User: The target is a CID domain-containing protein from Caenorhabditis japonica, possibly just one domain of it: MLLKSAISAGTDEKRVALFYVMNDVVQKAKMKHADMLIPAFQPAVLTAVGIGRKQDKVKLVMKRCIQIFKSRNVFSPASITAMENLLGAF

The starting binder is a nanobody, numbered sequentially along its chain: QVQLQESGGGLVQPGGSLRLSCAASGFTFEDYHYRWYRQAPGEEREFVAFILPYVDYTNYADSVKGRFTISRDNGKNTLYLQMNSLKPEDTAVYFCVASTMYGDDSWGQGTQVTVSS

Folding the sequences together gives this model.
Amino acid sequence: MLLKSAISAGTDEKRVALFYVMNDVVQKAKMKHADMLIPAFQPAVLTAVGIGRKQDKVKLVMKRCIQIFKSRNVFSPASITAMENLLGAF
Amino acid sequence: QVQLQESGGGLVQPGGSLRLSCAASGFTFEDYHYRWYRQAPGEEREFVAFILPYVDYTNYADSVKGRFTISRDNGKNTLYLQMNSLKPEDTAVYFCVASTMYGDDSWGQGTQVTVSS
């Protein structure tokens, strides 16, 4: 599974790279109305945000992705709030 | 409006090399993640390689590992696929793909690679 591969990679860049792949998966799942699997990605999203928030360029990308999650209801409001709180202000 | 144009395909002998290019226009090149796919006649499209924005991370299909290298030049808005040690089974139309943060894919029109004696 891509999540296990990213965790085993062991570098901050590789963990954040999984965030991009995960975003592609959940956005496509949302478009196909296959929403039931999306909540399972929340722990991986939070892990990636905790790492990526330390690099300004990555933090900006994650902020844009989370804003899209919110506008499209990809994750629950509680999940979005948790992601936003963890990402923090600039 | 994402526009992708592949080039560099052609006929090559087994063991040879080719370098494919994918010129991107009409968007911010570094904000997308890019992939190469290929399609042999009568087959479904097959993943070849991807490269992510802002990080030095690449990944390859097992069938091409060690032989193919994906790269990008942000200054030229161009994606590359260096293909070495080519085999007849690499014969296919090769497509570059740009994926947005919304999950939308934009595909190039493809470039033919033929590996034959």

Where does it sit?

Expert: On a helical face spanning target residues Glu13 to Lys28 and Lys57 to Arg72, which it meets mainly with its three CDR loops. All structures and outcomes here come from computer predictions, not measurements.

User: The first mutant pairs Tyr57Phe with Met101Tyr. Tyr57, in CDR2, rests on the target's Lys14 and Ala17. Met101, in CDR3, lies against target Val61, Arg64 and Cys65, its backbone hydrogen-bonded to Asn23. What happens?

Expert: Predicted binding is weaker, with no reliable pose. A hydroxyl may be unwelcome in the largely nonpolar patch around 101, but either swap could be responsible.

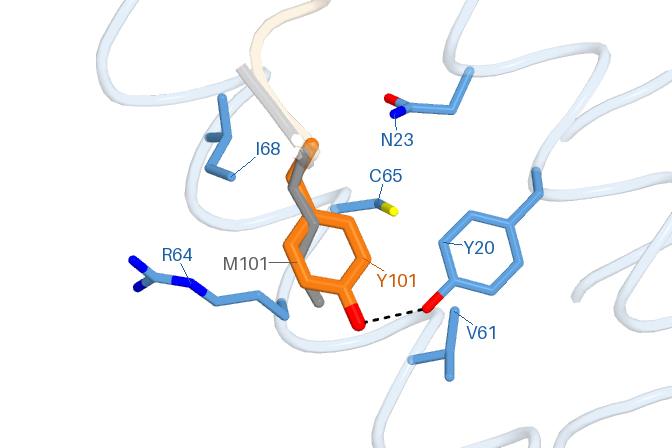
Met101Tyr near target Val61, Arg64 and Cys65, with the old side chain gray, the new one orange and target residues blue. Throughout, dashed lines are the polar contacts of just the one model drawn; the discussion ignores those that don't recur across predictions.

User: And Met101Phe alone, in that same patch?

Expert: Predicted affinity is essentially unchanged. Phenylalanine keeps methionine's contacts and adds target Tyr20, so a nonpolar ring seems to fit. The starting design stays.

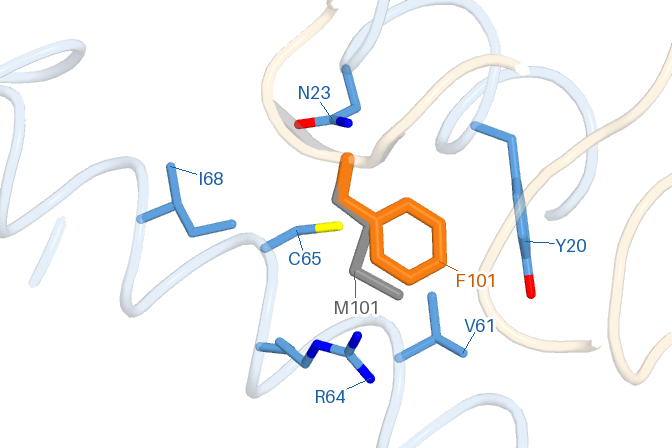
Met101Phe among target Tyr20, Val61 and Cys65.

User: What about Tyr57Gln with Met101Ser, at those two contact points?

Expert: Predicted affinity decreases, and the binder's placement is uncertain. Both side chains become smaller and more polar, probably covering the target less well.

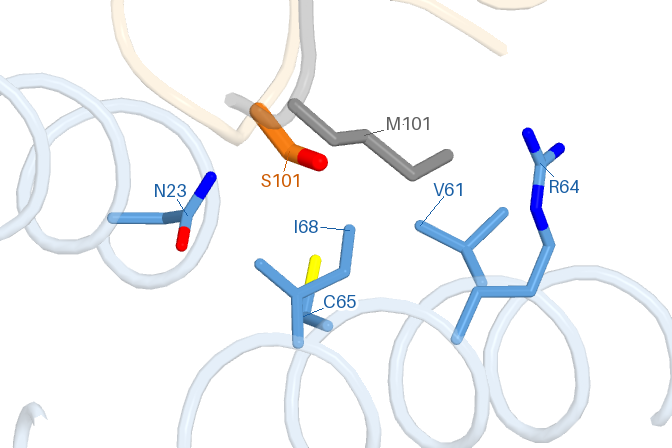
Met101Ser overlaid on the earlier pose, near target Val61 and Cys65.

User: Asp105, in CDR3, forms a salt bridge with target Lys28 but also lies near the like-charged Asp24. How does Asp105Gly fare?

Expert: It gives weaker predicted binding and no dependable pose. The salt bridge may outweigh the repulsion, or glycine may loosen the loop.

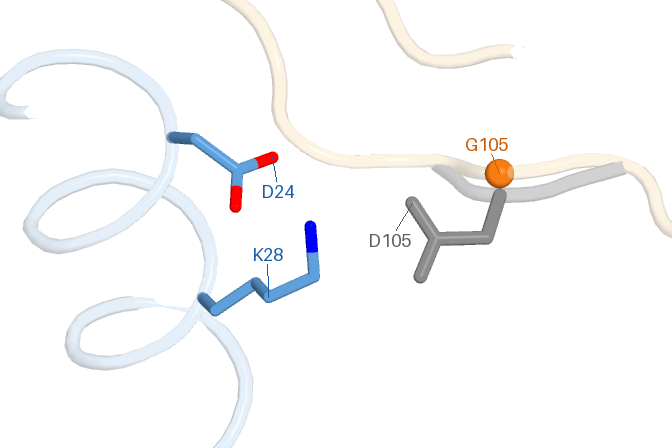
Asp105Gly overlaid on the earlier pose, beside target Asp24 and Lys28.

User: In CDR2, Pro53 touches target Tyr20 and Val55 touches Glu13. What do Pro53Met and Val55His do?

Expert: Predicted affinity decreases, and the model settles on no clear arrangement. Losing proline's rigidity or valine's compact shape could disturb the loop.

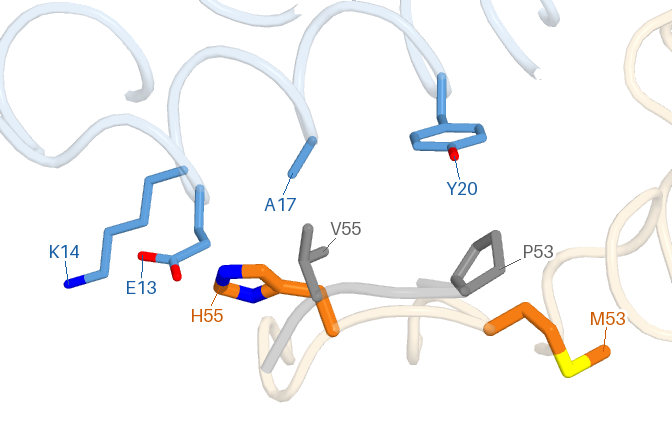
Pro53Met and Val55His overlaid on the earlier pose, near target Glu13 and Tyr20.

User: How about Ser99Arg with Asp105Tyr? Ser99, in CDR3, only grazes target Asp24, while Asp105 pairs with Lys28.

Expert: Predicted binding is weaker, without a trustworthy pose. The mutant gives up the acid that pairs with Lys28 and adds a positive charge nearby, and either might hurt.

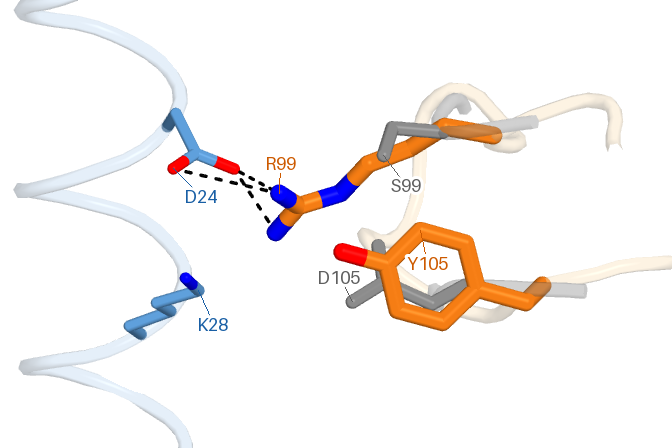
Ser99Arg and Asp105Tyr by target Asp24 and Lys28.

User: Tyr54, in CDR2, lies on target Lys57 and Val61. Tyr102, in CDR3, touches Ile68, and its backbone bonds to Arg72. What comes of Tyr54Ile with Tyr102Glu?

Expert: Predicted affinity increases, making this the best design so far. Ile54 keeps the same partners, and Glu102 keeps its contacts while also leaning on Arg72, though binder Pro53 leaves Tyr20. Isoleucine may fit more snugly, or glutamate may suit the positive surroundings; the pair doesn't tell us which.

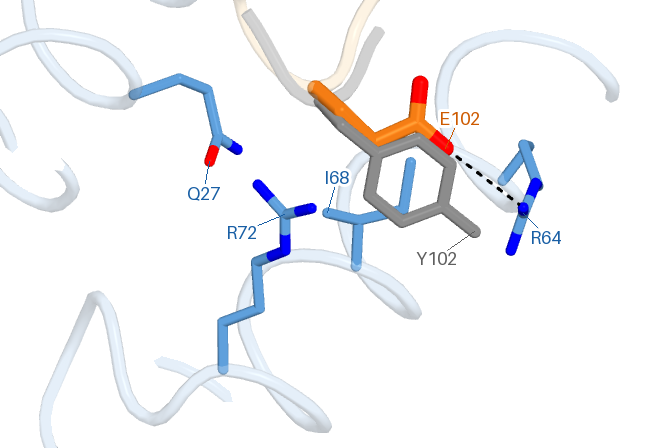
Tyr102Glu near target Ile68 and Arg72.

User: From there, what about Tyr57Phe, over target Lys14 and Ala17, with Glu102Phe, against Ile68 and Arg72?

Expert: Predicted binding is weaker. Both phenylalanines retain the earlier contacts, which leaves the loss unexplained.

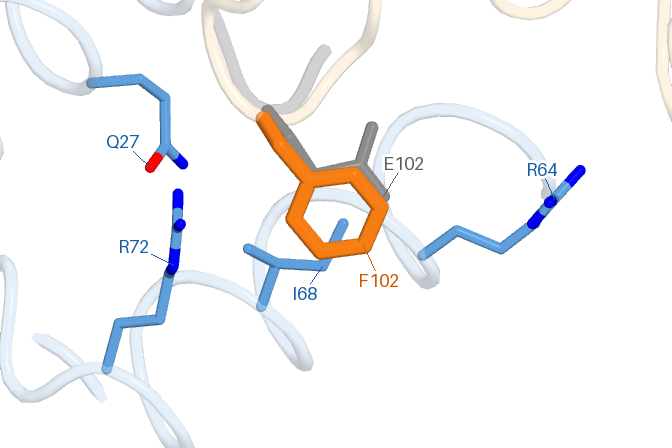
Glu102Phe near target Ile68 and Arg72.

User: Val55 now touches target Glu13 and Val16, and Met101 still occupies the Val61 patch. What about Val55His with Met101Gln?

Expert: Predicted affinity decreases sharply, and no convincing pose emerges. Glutamine is about methionine's size, which suggests polarity is a problem there, though His55 may share the blame.

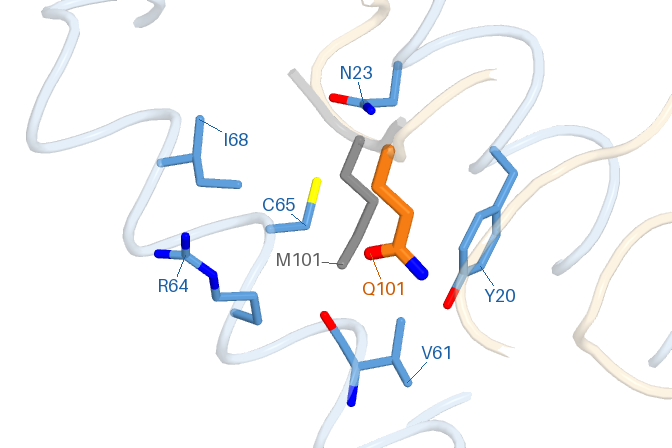
Met101Gln overlaid on the earlier pose, near target Val61 and Cys65.

User: Thr100, in CDR3, has no consistent contact with the target. Does Thr100Asp matter?

Expert: Yes, predicted binding is weaker. Asp100 finds no steady partner either, and neighbouring Met101 gains target Ile68, so the contacts offer no explanation.

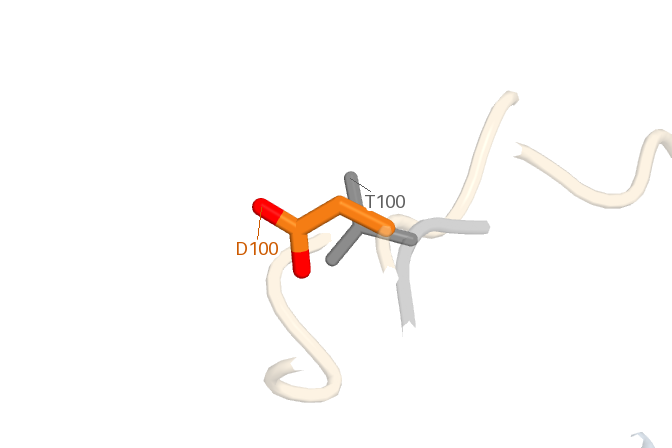
Thr100Asp, with no target residue close enough to draw.

User: In CDR2, Leu52 covers target Ala17 and Tyr20, and Tyr57 covers Lys14 and Ala17. What follows from Leu52Thr with Tyr57Asn?

Expert: Much weaker predicted binding, with the pose in doubt. Small polar side chains probably make a poor cover for the nonpolar surface around Ala17.

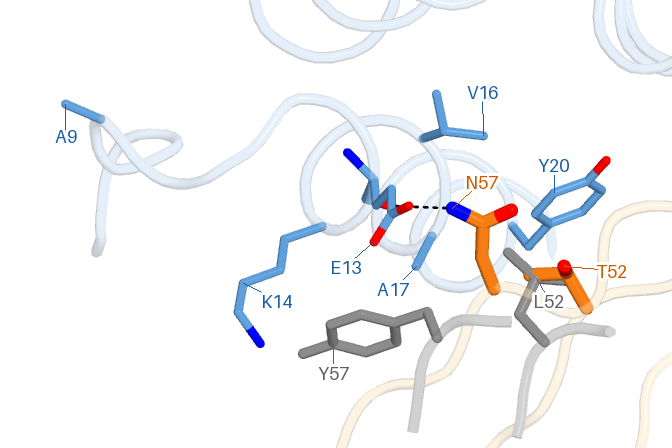
Leu52Thr and Tyr57Asn near target Lys14, Ala17 and Tyr20.

User: Suppose Thr100Asp, off the interface, comes with Met101Leu, in the Val61 patch?

Expert: Predicted affinity increases, and both swaps are carried forward. Leu101 touches target Tyr20, Val61 and Cys65 and keeps the backbone bond to Asn23, while binder Glu102 gains a salt bridge with Arg72. Since Thr100Asp alone was unfavorable, leucine likely drives the gain, perhaps because it is nonpolar and less flexible than methionine.

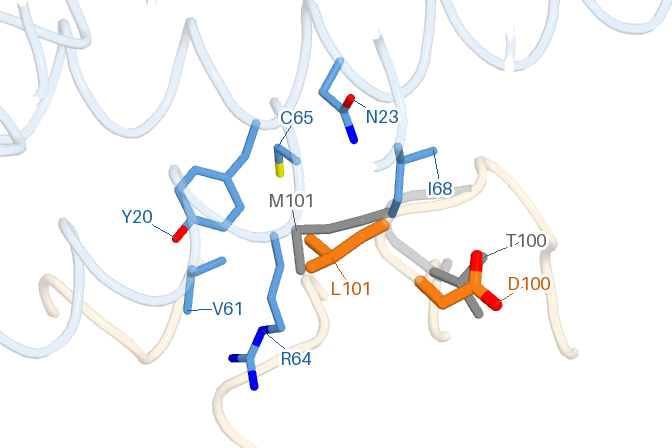
Met101Leu and Thr100Asp, with target Tyr20, Val61 and Cys65.

User: Ser99 only brushes target Asp24. What does Ser99Thr do?

Expert: Predicted binding is stronger, so this becomes the best design so far. Thr99 sits properly against Asp24, although Leu101 loses Tyr20. The added methyl group may fill a small gap or steady the loop.

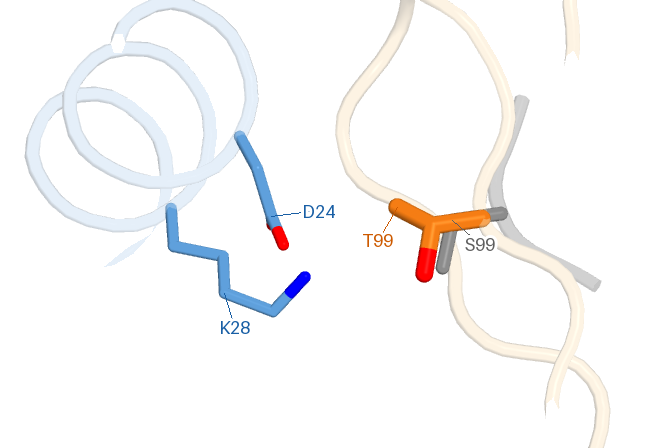
Ser99Thr beside target Asp24 and Lys28.

User: Leu52 now touches target Val16, Ala17 and Tyr20, and Ile54 touches Tyr20, Lys57 and Val58. How do Leu52Arg and Ile54Leu fare?

Expert: Predicted affinity decreases greatly, and no pose is reliable. A long, charged arginine on that nonpolar surface is the likelier cause, but the change in branching at 54 could contribute.

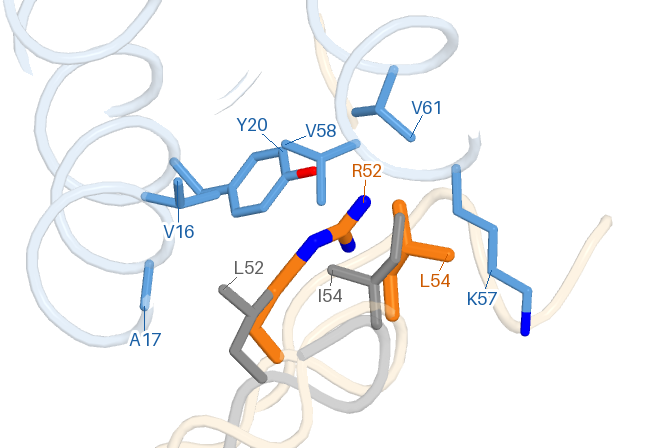
Leu52Arg and Ile54Leu near target Ala17, Tyr20 and Val58.

User: And Leu52Val on that surface, with Asp56Leu at a CDR2 position lacking any steady target contact?

Expert: This mutant has stronger predicted binding and takes over as the best design so far. Val52 holds Ala17 and Tyr20, Leu56 has no regular partner, and binder His33 gains a hydrogen bond to target Asp24. A smaller nonpolar residue may let the loops settle better, though removing the charge at 56 could also matter.

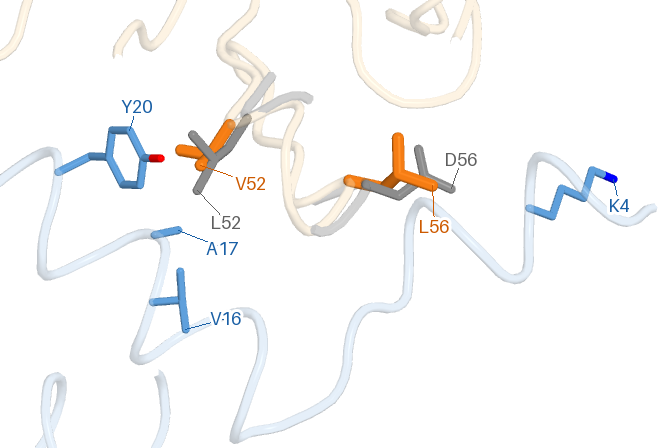
Leu52Val and Asp56Leu, with target Val16, Ala17 and Tyr20.

User: What about Tyr57Phe with Thr58Ser? Tyr57 still lies on target Lys14 and Ala17, while Thr58 makes no lasting contact.

Expert: Predicted affinity holds about level, and neither swap is kept. Phe57 retains both partners and adds Glu13, while Ser58 stays off the interface. The ring appears to matter more than its hydroxyl.

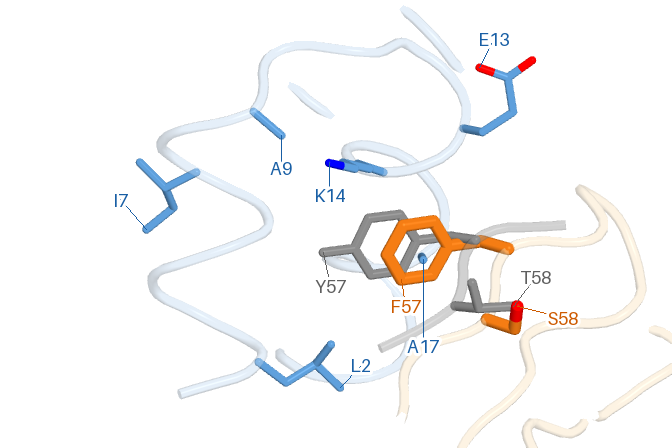
Tyr57Phe and Thr58Ser, with target Glu13, Lys14 and Ala17.

User: Tyr32, in CDR1, just skims target Tyr20. What happens with Tyr32Trp?

Expert: Predicted binding is far weaker. Trp32 makes no steady contact. Binder Glu30 loses its backbone bond to Tyr20, and His33 loses both Tyr20 and its hydrogen bond to Asp24, although Pro53 regains Tyr20. The larger ring probably displaces CDR1.

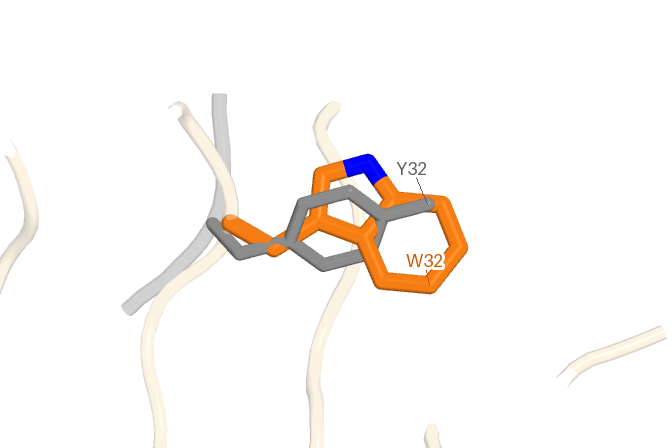
Tyr32Trp, with no target residue near enough to show.

User: Leu101 now touches target Val61, Arg64, Cys65 and Ile68, with backbone bonds to Asn23 and Gln27. What about Leu101Tyr?

Expert: Predicted affinity decreases steeply. Tyr101 loses Val61 and the Gln27 bond, binder Glu102 comes off Ile68, and His33 loses its bond to Asp24. Phenylalanine was tolerated in the starting design, so the hydroxyl's extra length and polarity are plausible causes.

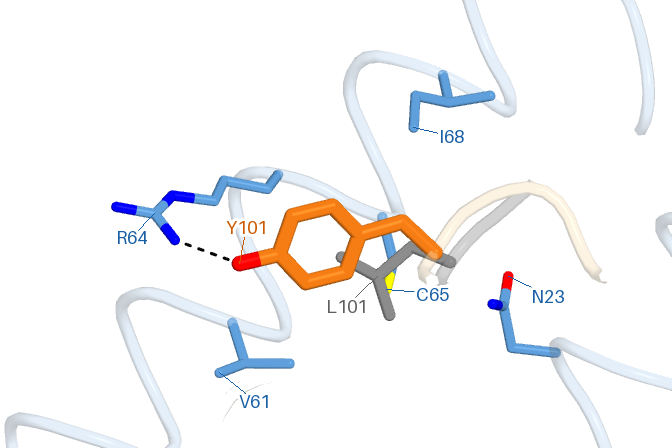
Leu101Tyr among target Val61, Arg64, Cys65 and Ile68.

User: Glu102 lies against target Ile68 and Arg72, holding the arginine by a backbone bond and a salt bridge. What does Glu102Tyr do?

Expert: Predicted binding is about the same, so Glu102 stays. Tyrosine keeps everything but the salt bridge, suggesting that charge is dispensable here. That hints that Ile54 drove the earlier paired gain, though the design has changed since.

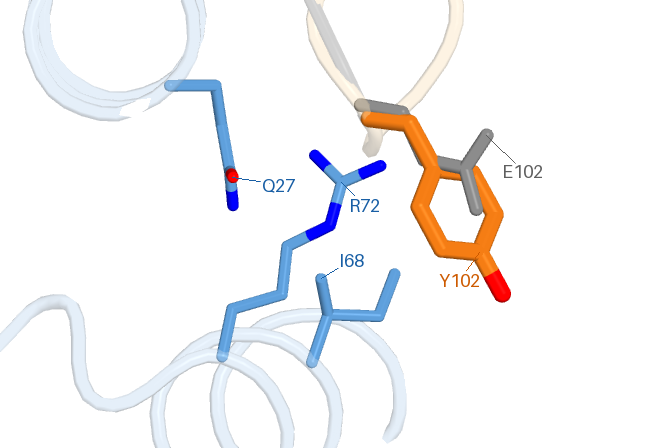
Glu102Tyr beside target Ile68 and Arg72.

User: Which design comes out best overall?

Expert: The one carrying Leu52Val, Tyr54Ile, Asp56Leu, Ser99Thr, Thr100Asp, Met101Leu and Tyr102Glu. Its predicted binding is far stronger than the starting design's, and its interface is modelled with confidence.

Its sequence is: QVQLQESGGGLVQPGGSLRLSCAASGFTFEDYHYRWYRQAPGEEREFVAFIVPIVLYTNYADSVKGRFTISRDNGKNTLYLQMNSLKPEDTAVYFCVATDLEGDDSWGQGTQVTVSS

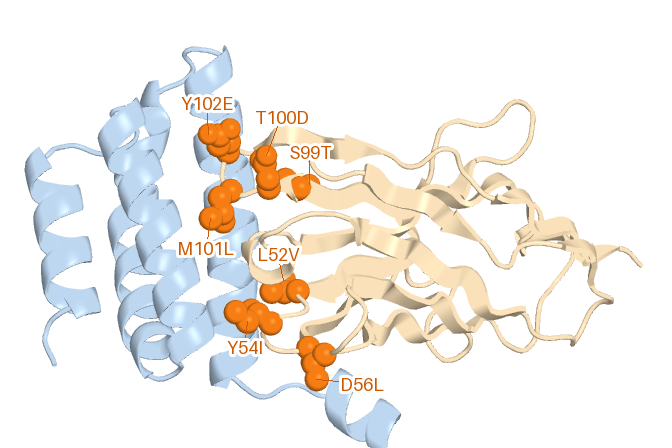
The final complex, with the target pale blue, the binder pale orange and the changed side chains as orange spheres.

User: So what does this target want from a binder?

Expert: The predictions favor compact nonpolar side chains at the core: leucine at binder position 101 against target Val61, Cys65 and Ile68, valine at 52 over Ala17 and Tyr20, and isoleucine at 54 by Tyr20 and Val58. They also favor keeping Val55 and an aromatic ring at 57.

Around that core, they favor Thr99 against target Asp24 and Asp105 paired with Lys28, while 102 accepts glutamate or tyrosine. Binder Asp31 and His33 bond to target Arg64 and Asp24, though neither was varied.

They disfavor tyrosine at 101, tryptophan at 32 and removing the acid at 105. Polar or charged replacements at 52, 55, 57 and 101 also look best avoided, though that evidence comes mostly from paired swaps.